Which side chains suit the antibody-binding site on a phage head-closure protein?

The difficulty with this site is that it asks for several kinds of chemistry at once. Aromatic and aliphatic side chains sit in the same small area as charges of both signs, and a flexible polar loop runs alongside. A binder has to cover the greasy parts, pair each charge with its opposite, and still fit closely enough to reach the target's backbone.

The target is the head-closure protein of an unclassified member of the Caudoviricetes, the tailed phages, and the chain used here may be just one domain of it. The binder is an antibody Fv, a heavy-chain and a light-chain variable domain. Every structure and every outcome below is a structure prediction model's output; nothing has been tested in an assay. Residues are numbered sequentially along each chain as shown.

Target sequence: MGNLYTSSFTVWPAGVTDPNYGDIIYNAPTVFKGLFRQGGNLKLTDPKGQEFLPTSTFWSNLEVIAGELFTPNNGDLILRGDHRSADNPASLGAQQIRGQTIEDNSMFGEPVDYIFGTK

Starting binder, heavy chain then light chain: VH: EVQLVESGGGLVQPGGSLRLSCAASGFTVSDYYMHWVRQAPGKGLEWVASINPYRGGTSYADSVKGRFTISADTSKNTAYLQMNSLRAEDTAVYYCARTAGPAGNIYEYGYAFAYWGQGTLVTVSS VL: DIQMTQSPSSLSASVGDRVTITCRASQSISSFLAWYQQKPGKAPKLLIYSASSLQSGVPSRFSGSRSGTDFTLTISSLQPEDFATYYCQQSIGLSSPITFGQGTKVEIK

Predicted complex (target, then binder):
């Protein structure tokens, strides 16, 4: 049947505040192959150890479409689709990764899924 | 409430084909691993096939590899088992089943089957 | 493949008895073991997942435990509705196919 792993999303490593102007300096993004889900029953754990039900989840084996490979982490900005040329991800509605987990797929002979969730 | 309803069973000659359907309600098929498990008359449970909802990847018991194909159609919220080259030893009640938790939670629940349909009988006989 | 050796194959007990059923995995499956109850003509029903977690709606007289690769289902006080066949299932699903034990038929004297 169909392969549900057919979309992309963009991750910007957590930015820093410009010390002179207070403007946020965003890091260069990476576009990953994966998929995006809204809702569902998957619970994640935030950095404070609190469980939450993400509004959105992003699933990938970290195959890069554009940019440099890195492992996204809590606090990075994430947005569905290919936004490699965006100047201001926050203005596009990119949200912080608030929790993450890994799912083993070896029963199916497939790579591990990294799963990132937003609040 | 979660429900699974199998259909498509019946009498078929050896070498024949059948397609089983598992209509799901109360959840979205693409959020959960889906499975087929069979039980020959008077025998125990035998896992047959599973499908990964996010990748579409499949896994099969050795006894059915190359003959059976599991699939899912998200638009119909239905899983399928295409059975080809049927043999007498394929005679069984076929159940579809869903995992206890959604995909992404296998380290909490594993591949335990919390929901089952009522089964559909497949008889392979001359 | 991971073999699940279930024992006994059948047992007879009276209402109120404590009943134990064991299942041994041929290799480590961590705590990924499930227990099912099946009555004649019905689909199996999940009782226990992850070795010792009670599924919602299952009476508390059912419990599961693990010692290494040995797993036990216990019914603390057998009731008339507990007459059934019980199956263990390795639920780890890593590089190994899903497998069930051969079943234990519990008959009420």
């Amino acid at each position: 049947m169909g392969n549900l792993y057919t979309s992309s999303f963009t991750v910007w490593p957590a930015g820093v505040t410009d010390p002179n102007y207070g403007d946020i300096i965003y890091n260069a993004p990476t576009v990953f192959k994966g998929l995006f889900r809204q809702g569902g029953n998957l619970k994640l754990t935030d950095p404070k150890g609190q469980e939450f039900l993400p509004t959105s989840t992003f699933w990938s084996n970290l195959e890069v479409i554009a940019g440099e490979l890195f492992t996204p982490n809590n606090g990075d900005l994430i947005l569905r689709g290919d936004h490699r040329s965006a100047d201001n991800p926050a203005s596009l509605g990119a949200q912080q990764i608030r929790g993450q987990t890994i799912e083993d797929n070896s029963m199916f002979g497939e790579p591990v899924d990294y799963i990132f969730g937003t609040k | 409430e979660v429900q699974l309803v199998e259909s498509g069973g019946g009498l078929v000659q050896p070498g024949g084909s059948l397609r089983l359907s598992c209509a799901a309600s109360g959840f979205t098929v693409s959020d959960y691993y889906m499975h087929w498990v069979r039980q020959a008359p008077g025998k125990g449970l035998e896992w047959v096939a599973s499908i990964n909802p996010y990748r579409g990847g499949t896994s099969y018991a050795d006894s059915v590899k190359g003959r059976f194909t599991i699939s899912a159609d998200t638009s119909k919220n239905t899983a399928y088992l295409q059975m080809n080259s049927l043999r007498a030893e394929d005679t069984a009640v076929y159940y579809c089943a869903r995992t206890a938790g959604p995909a992404g939670n296998i380290y909490e629940y594993g591949y335990a089957f919390a929901y089952w349909g009522q089964g559909t009988l497949v008889t392979v006989s001359s | 493949d991971i073999q699940m050796t279930q024992s006994p194959s059948s047992l007879s007990a009276s209402v109120g008895d404590r009943v134990t059923i064991t299942c041994r995995a041929s290799q480590s499956i961590s705590s990924f073991l499930a227990w099912y109850q099946q009555k004649p003509g019905k689909a199996p029903k999940l009782l226990i997942y992850s070795a010792s977690s009670l599924q919602s709606g299952v009476p508390s007289r059912f419990s599961g435990s693990r010692s290494g690769t040995d797993f036990t289902l216990t019914i603390s006080s057998l009731q008339p509705e507990d007459f059934a066949t019980y199956y263990c299932q390795q639920s780890i699903g890593l590089s190994s196919p899903i497998t069930f034990g051969q079943g234990t038929k519990v008959e009420i004297k």

In the starting model, heavy-chain Arg55 forms salt bridges with the target's Glu110 and Asp113. Heavy-chain Ser59 hydrogen-bonds to the backbone of the target's Met107, and the backbones of heavy-chain Gly104 and Ile106 both hydrogen-bond to the target's Glu103. The light chain sits mostly around the target's Met107. Each variant below is compared with the parent sequence, meaning the best design up to that point.

Start with heavy-chain Y54W, in CDR-H2. Tyr54 lies against the target's Leu35, Arg37 and Trp59, a strand surface that is part greasy and part charged. Change: Y54W. Predicted effect on the binder's hold on the target: tighter. The swap is carried forward. Trp54 is modelled against Arg37 alone, so the contact list gets shorter, not longer. A larger aromatic face suits a neighbour like arginine, which may be the reason, but the contacts don't settle it.

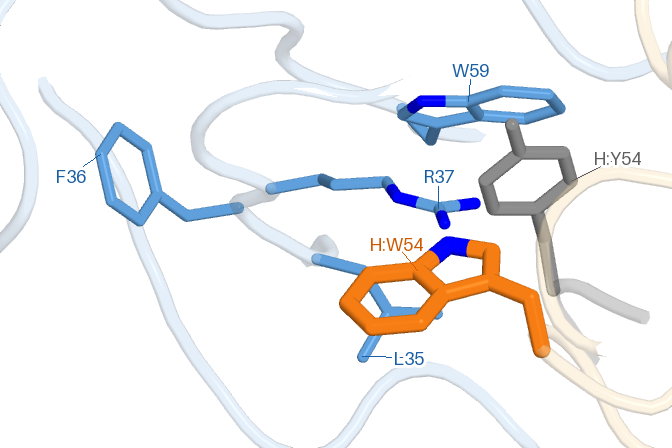
Close-up of heavy-chain Y54W with the target's Leu35, Phe36, Arg37 and Trp59; the old side chain is gray, the new one orange and the target's residues blue. Here and below, any dashes link polar atoms that lie close in one sampled model; only those that persist from model to model count as bonds in the text.

Another variant combines three heavy-chain swaps: T58S in CDR-H2, with A103L and G104S in CDR-H3. Thr58 only grazes the target's Phe108, Ala103 makes slight contact with Leu42, Trp59 and Glu103, and Gly104 uses its backbone to hydrogen-bond to Glu103. The thing to know about this trio is that it is predicted to weaken the interaction with the target severely. The parent sequence stays. The model finds no binding arrangement it trusts, so there are no new contacts to read, and the three swaps can't be told apart. Added bulk at 103 and 104 is one possible cause.

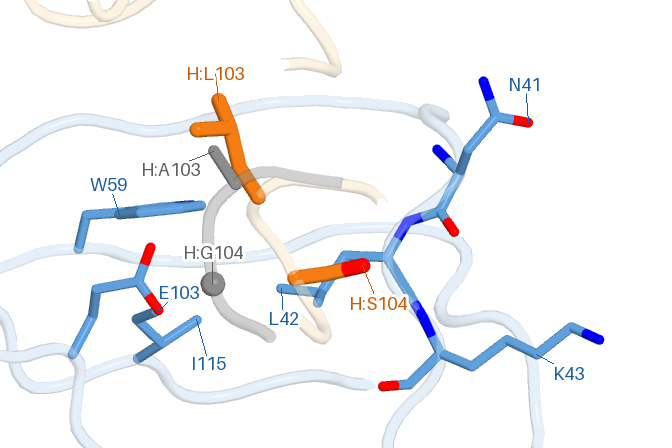
Close-up of heavy-chain A103L and G104S, with the target's Asn41, Leu42, Lys43, Trp59, Glu103 and Ile115.

Heavy-chain W54R, A103Q and G104Y also go in together. In the parent sequence Trp54 rests on the target's Arg37, Ala103 is a marginal contact, and Gly104 holds Glu103 through its backbone. This variant's predicted binding falls far short of the running best, so none of it is kept. Again no dependable pose comes out. Arg54 would bring a positive charge to the target's own Arg37, which plausibly hurts, but the other two swaps could matter as much.

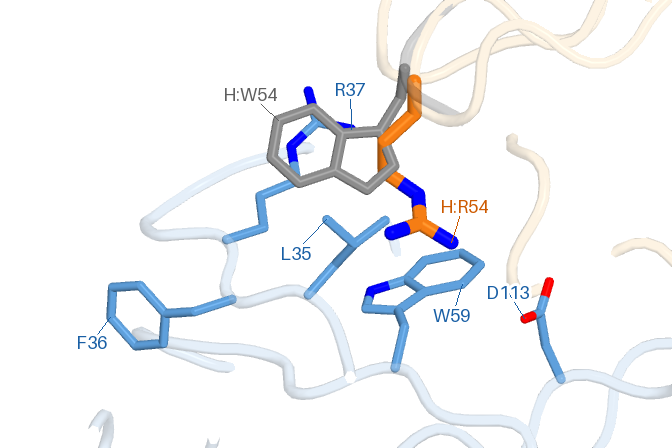
Close-up of heavy-chain W54R, with the target's Leu35, Phe36, Arg37, Trp59 and Asp113.

Heavy-chain S59W changes a small polar residue in CDR-H2. Ser59 hydrogen-bonds to the backbone of the target's Met107 and also touches Met107 and Phe108. In terms of binding the target, S59W presumably makes the binder far inferior to the parent sequence, which stays in place. The model no longer settles on a position for the binder. Tryptophan is much larger than serine, so the likely problem is bulk where the parent sequence has a close, small contact.

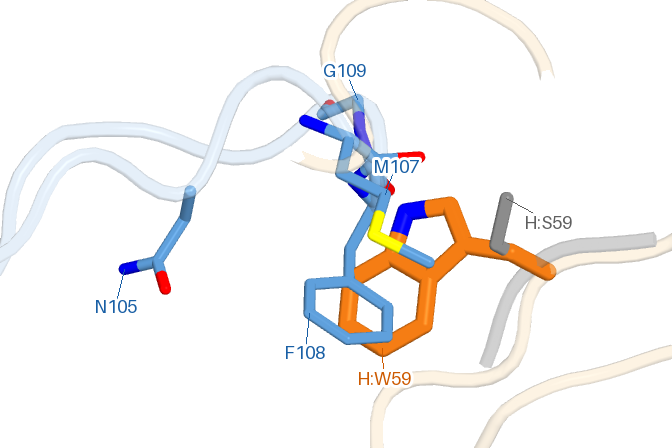
Close-up of heavy-chain S59W, with the target's Asn105, Met107, Phe108 and Gly109.

Heavy-chain D31R reverses a charge in CDR-H1. Asp31 forms a salt bridge with the target's Arg37. For binding to the target, D31R is predicted to be very harmful, and it is dropped. No reliable interface is modelled. The natural inference is electrostatic: an attractive pair becomes two positive charges facing each other.

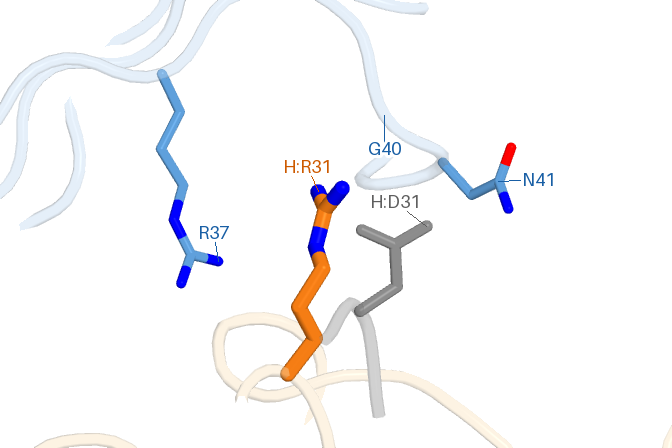
Close-up of heavy-chain D31R, with the target's Arg37, Gly40 and Asn41.

On the light chain, G93Y sits in CDR-L3. Gly93 makes a backbone-to-backbone hydrogen bond with the target's Met107. Change: G93Y. Predicted effect on the binder's hold on the target: much looser. The parent sequence is unchanged. The pose is lost, so the new tyrosine has no contacts to inspect. Going from no side chain to a large one probably crowds a spot where the backbone itself comes close to the target.

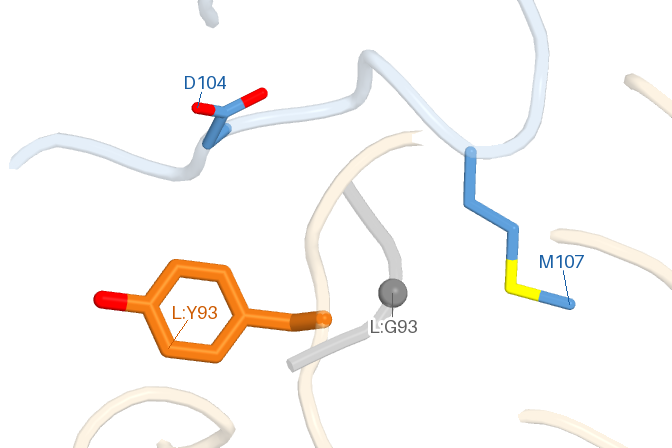
Close-up of light-chain G93Y, with the target's Asp104 and Met107.

The next variant joins heavy-chain W54K to light-chain G93V and I98V. Trp54 covers the target's Arg37, Gly93 keeps its backbone bond to Met107, and Ile98 packs against Met107. The thing to know about this set is that the model expects it to weaken the interaction with the target by a wide margin. None of the three is adopted. With no trustworthy pose, blame can't be shared out. Lys54 does repeat the problem of a positive charge near Arg37, which may contribute.

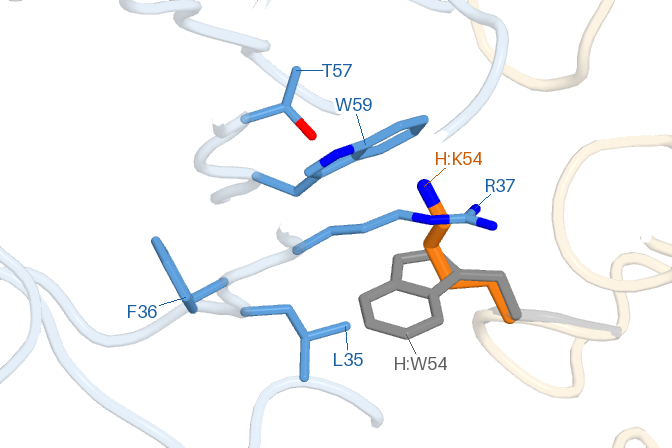
Close-up of heavy-chain W54K, with the target's Leu35, Phe36, Arg37, Thr57 and Trp59.

Heavy-chain W54T tests position 54 by itself, with no added charge. The residue being replaced is the same Trp54 resting on the target's Arg37. The W54T variant's predicted binding badly underperforms the running best, and the tryptophan stays. The model gives no clear placement. Since this swap stands alone, the loss belongs to position 54: threonine is small and not aromatic, and probably can't replace the surface tryptophan offers.

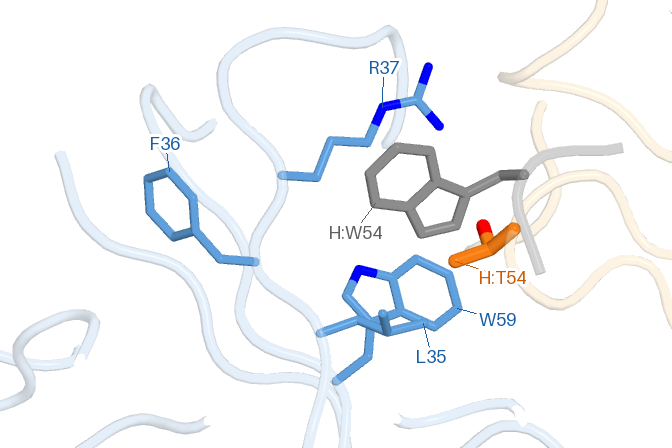
Close-up of heavy-chain W54T, with the target's Leu35, Phe36, Arg37 and Trp59.

Heavy-chain A103V is a small enlargement in CDR-H3. Ala103 has only slight contact with the target's Leu42, Trp59 and Glu103. In terms of binding the target, A103V presumably makes the binder superior to the parent sequence, and it becomes part of the new one. Val103 now packs on Trp59, while nearby heavy-chain Tyr107 picks up contacts with Ile102 and Asp104. A little more nonpolar surface against an aromatic residue is a reasonable explanation.

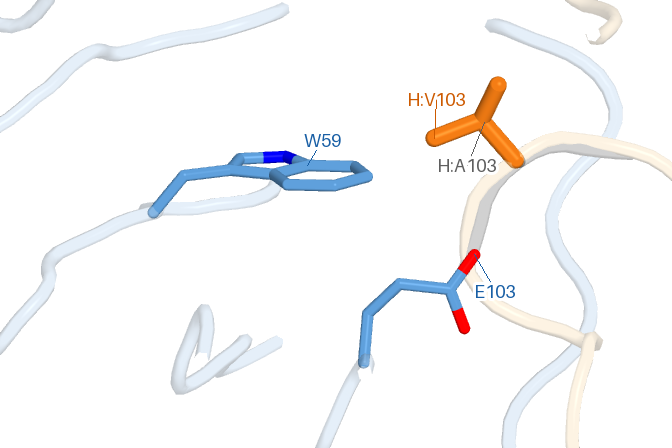
Close-up of heavy-chain A103V, with the target's Trp59 and Glu103.

Heavy-chain Y107L is also in CDR-H3. Tyr107 lies across the target's Ile102, Glu103 and Asp104, one greasy residue and two acidic ones. For binding to the target, Y107L is predicted to be beneficial, and it is carried forward. Leu107 keeps only the contact with Ile102. Fewer contacts and a better prediction look odd side by side; perhaps an aliphatic side chain simply matches isoleucine better, though the contacts alone don't prove it.

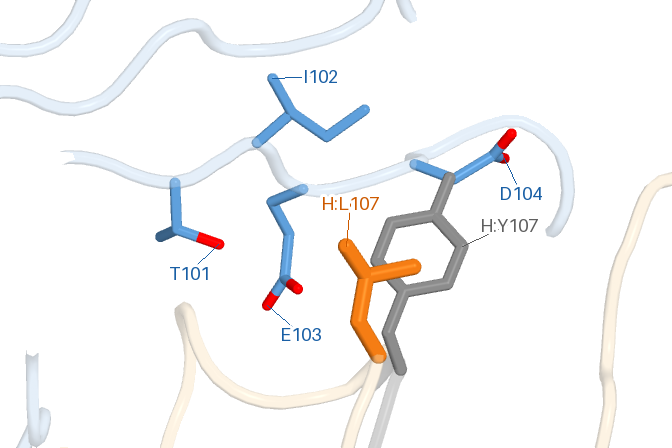
Close-up of heavy-chain Y107L, with the target's Thr101, Ile102, Glu103 and Asp104.

Heavy-chain Y32R returns to CDR-H1. Tyr32 hydrogen-bonds to the target's Asn41 in the starting model, but in the current parent sequence it only brushes that residue. Change: Y32R. Predicted effect on the binder's hold on the target: far looser. The tyrosine stays. No firm pose is produced, and so slight a contact doesn't explain so large a loss. All that is certain is that an aromatic residue gives way to a charged one.

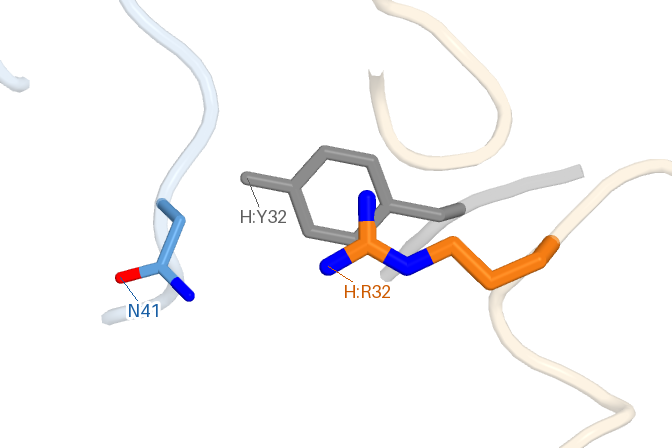
Close-up of heavy-chain Y32R, with the target's Asn41.

Three light-chain swaps in CDR-L3 come as a set: S91K, P97N and I98L. Ser91 and Pro97 have no steady contact with the target, while Ile98 packs on Met107. The thing to know about S91K, P97N and I98L is that together they are predicted to strengthen the interaction with the target. All three join the parent sequence. Lys91 now hydrogen-bonds to the target's Ser106 and packs on Met107, Leu98 still packs on Met107, and Asn97 touches nothing steadily. Elsewhere, heavy-chain Trp47 lets go of Met107 and Tyr111 of Phe108. The new lysine contacts are the visible gain, but this variant alone can't say which swap matters.

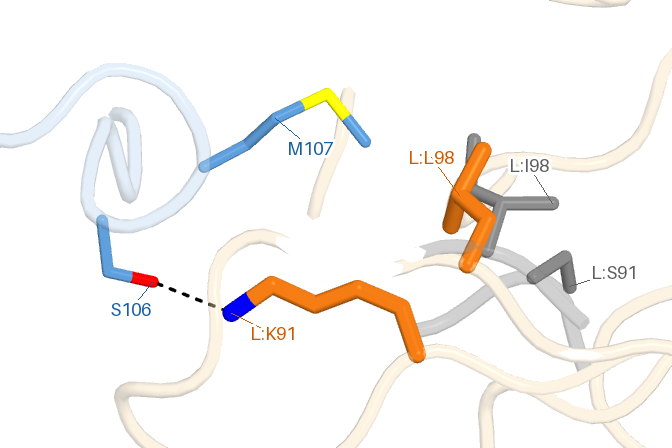
Close-up of light-chain S91K and I98L, with the target's Ser106 and Met107.

Heavy-chain G57S is paired with light-chain S30D and G93V. Gly57 grazes the target's Phe108 and Glu110, Ser30 has no steady contact, and Gly93 now hydrogen-bonds through its backbone to Ser106. This variant's predicted binding parallels the running best, so the parent sequence stays as it is. Ser57 gains a hydrogen bond to Glu110 and packs on Phe108, but Val93 loses the bond to Ser106, and Asp30 ends up near the target's Asp104, a like charge. Gains and losses may roughly cancel.

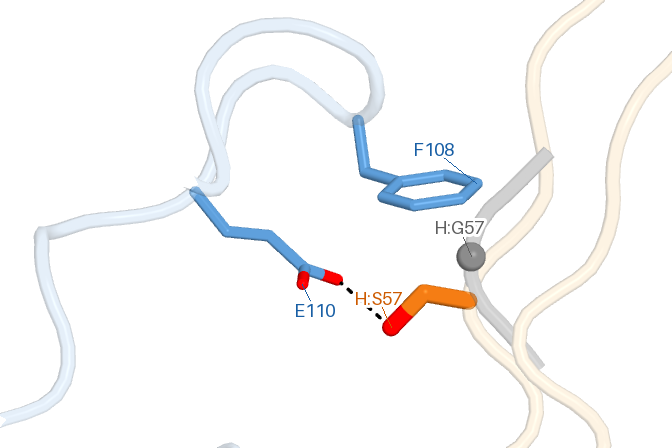
Close-up of heavy-chain G57S, with the target's Phe108 and Glu110.

Heavy-chain Y32H and I51R are combined with light-chain G93N. Tyr32 barely meets the target's Asn41, Ile51 is marginal against Phe108, and Gly93 has its backbone bond to Ser106. In terms of binding the target, this trio presumably makes the binder much inferior to the running best, and it is set aside. There is no credible pose to examine. Putting a charged arginine in place of a nonpolar isoleucine is a plausible culprit, but nothing here isolates it.

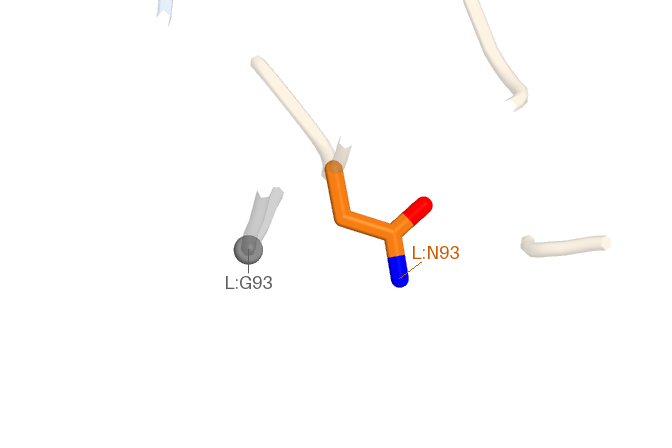
Close-up of light-chain G93N; no target residue is close enough to be drawn.

Heavy-chain S59G strips position 59 down to nothing. Ser59 still hydrogen-bonds to the backbone of the target's Met107 and packs on Met107 and Phe108. For binding to the target, S59G is predicted to be very harmful, so the serine remains. This time a pose can be read: Gly59 only skims Met107 and Phe108, and contacts from heavy-chain Leu107 to Ile102 and light-chain Leu98 to Met107 disappear too. Glycine has no side chain to make the hydrogen bond, which is probably where the trouble begins.

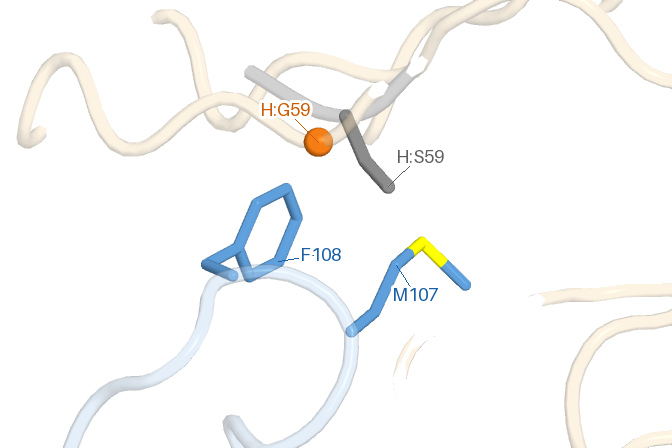
Close-up of heavy-chain S59G, with the target's Met107 and Phe108.

Light-chain K91V examines the lysine by itself. Lys91 hydrogen-bonds to the target's Ser106 and packs on Met107. Change: K91V. Predicted effect on the binder's hold on the target: very much looser. The lysine is kept. Val91 has no steady contact. Heavy-chain Trp47 and Tyr111 and light-chain Ser96 gain contacts, but the bonds from heavy-chain Asn105 to the backbone of Lys43 and from light-chain Gly93 to Ser106 are gone. Valine can't form the side-chain hydrogen bond, and the gains elsewhere don't appear to make up for it.

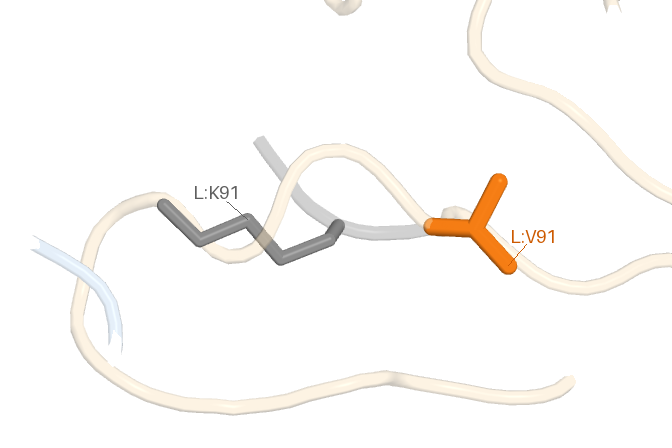
Close-up of light-chain K91V; no target residue is close enough to be drawn.

Heavy-chain P102R lies at the tip side of the site, in CDR-H3. Pro102 packs on the target's Asn41 and Leu42. The thing to know about P102R is that it is predicted to weaken the interaction with the target drastically. The proline stays. The model offers no settled interface. A long charged side chain is probably a poor substitute for a compact nonpolar one beside Leu42.

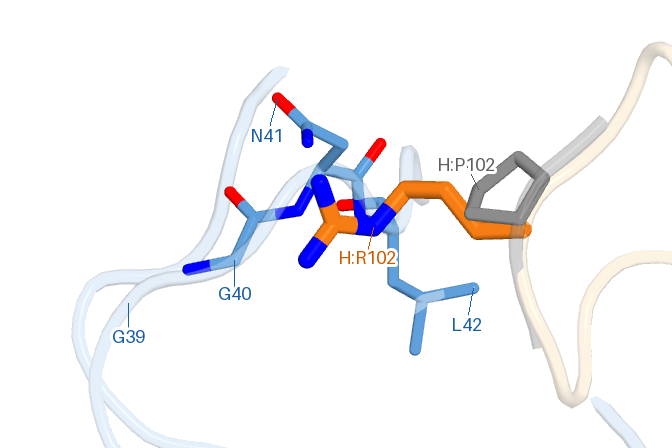
Close-up of heavy-chain P102R, with the target's Gly39, Gly40, Asn41 and Leu42.

The best design overall is therefore the parent sequence carrying heavy-chain Y54W, A103V and Y107L plus light-chain S91K, P97N and I98L. It is predicted to bind far better than the starting binder, and its modelled interface is confident. In that model, Trp54 covers Leu35, Arg37 and Trp59 of the target.

Final binder, heavy chain then light chain: VH: EVQLVESGGGLVQPGGSLRLSCAASGFTVSDYYMHWVRQAPGKGLEWVASINPWRGGTSYADSVKGRFTISADTSKNTAYLQMNSLRAEDTAVYYCARTAGPVGNILEYGYAFAYWGQGTLVTVSS VL: DIQMTQSPSSLSASVGDRVTITCRASQSISSFLAWYQQKPGKAPKLLIYSASSLQSGVPSRFSGSRSGTDFTLTISSLQPEDFATYYCQQKIGLSSNLTFGQGTKVEIK

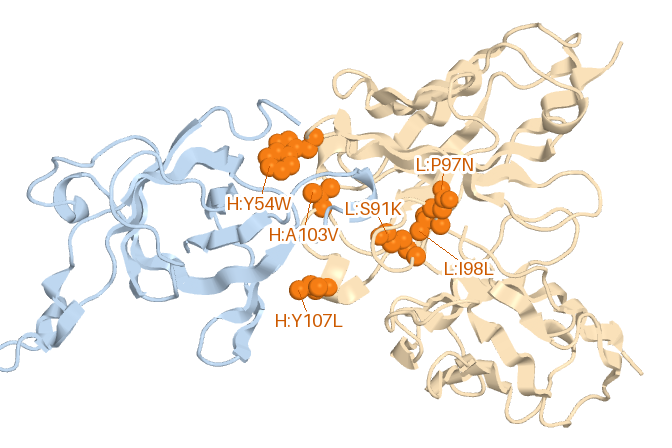
The whole final complex, with the target pale blue, the binder pale orange, and the side chains that differ from the start shown as orange spheres.

So what does this target want? On the heavy chain, the predictions favor a large aromatic at 54, with tryptophan ahead of tyrosine and threonine far behind; arginine and lysine fail there too, but only in company. Keep a negative charge at 31 for the target's Arg37, and Arg55 for Glu110 and Asp113, though 55 is never varied. Position 59 wants serine: both tryptophan and glycine are predicted to be far worse. In CDR-H3, favor proline at 102, valine at 103 and leucine at 107, which give the target's Leu42, Trp59 and Ile102 nonpolar partners. Gly104 is best left alone, though its replacements were only tried alongside others. Tyr32 is also worth keeping, for reasons the contacts don't show.

On the light chain, lysine at 91 is clearly favored over valine, while the separate value of Asn97 and Leu98 remains open. Glycine at 93 is the safe choice: tyrosine alone is predicted to do great damage, yet valine is tolerated in one combination. In general, avoid positive charge facing Arg37, bulk at 59 or light-chain 93, and the loss of the small polar contacts around Ser106 and Met107.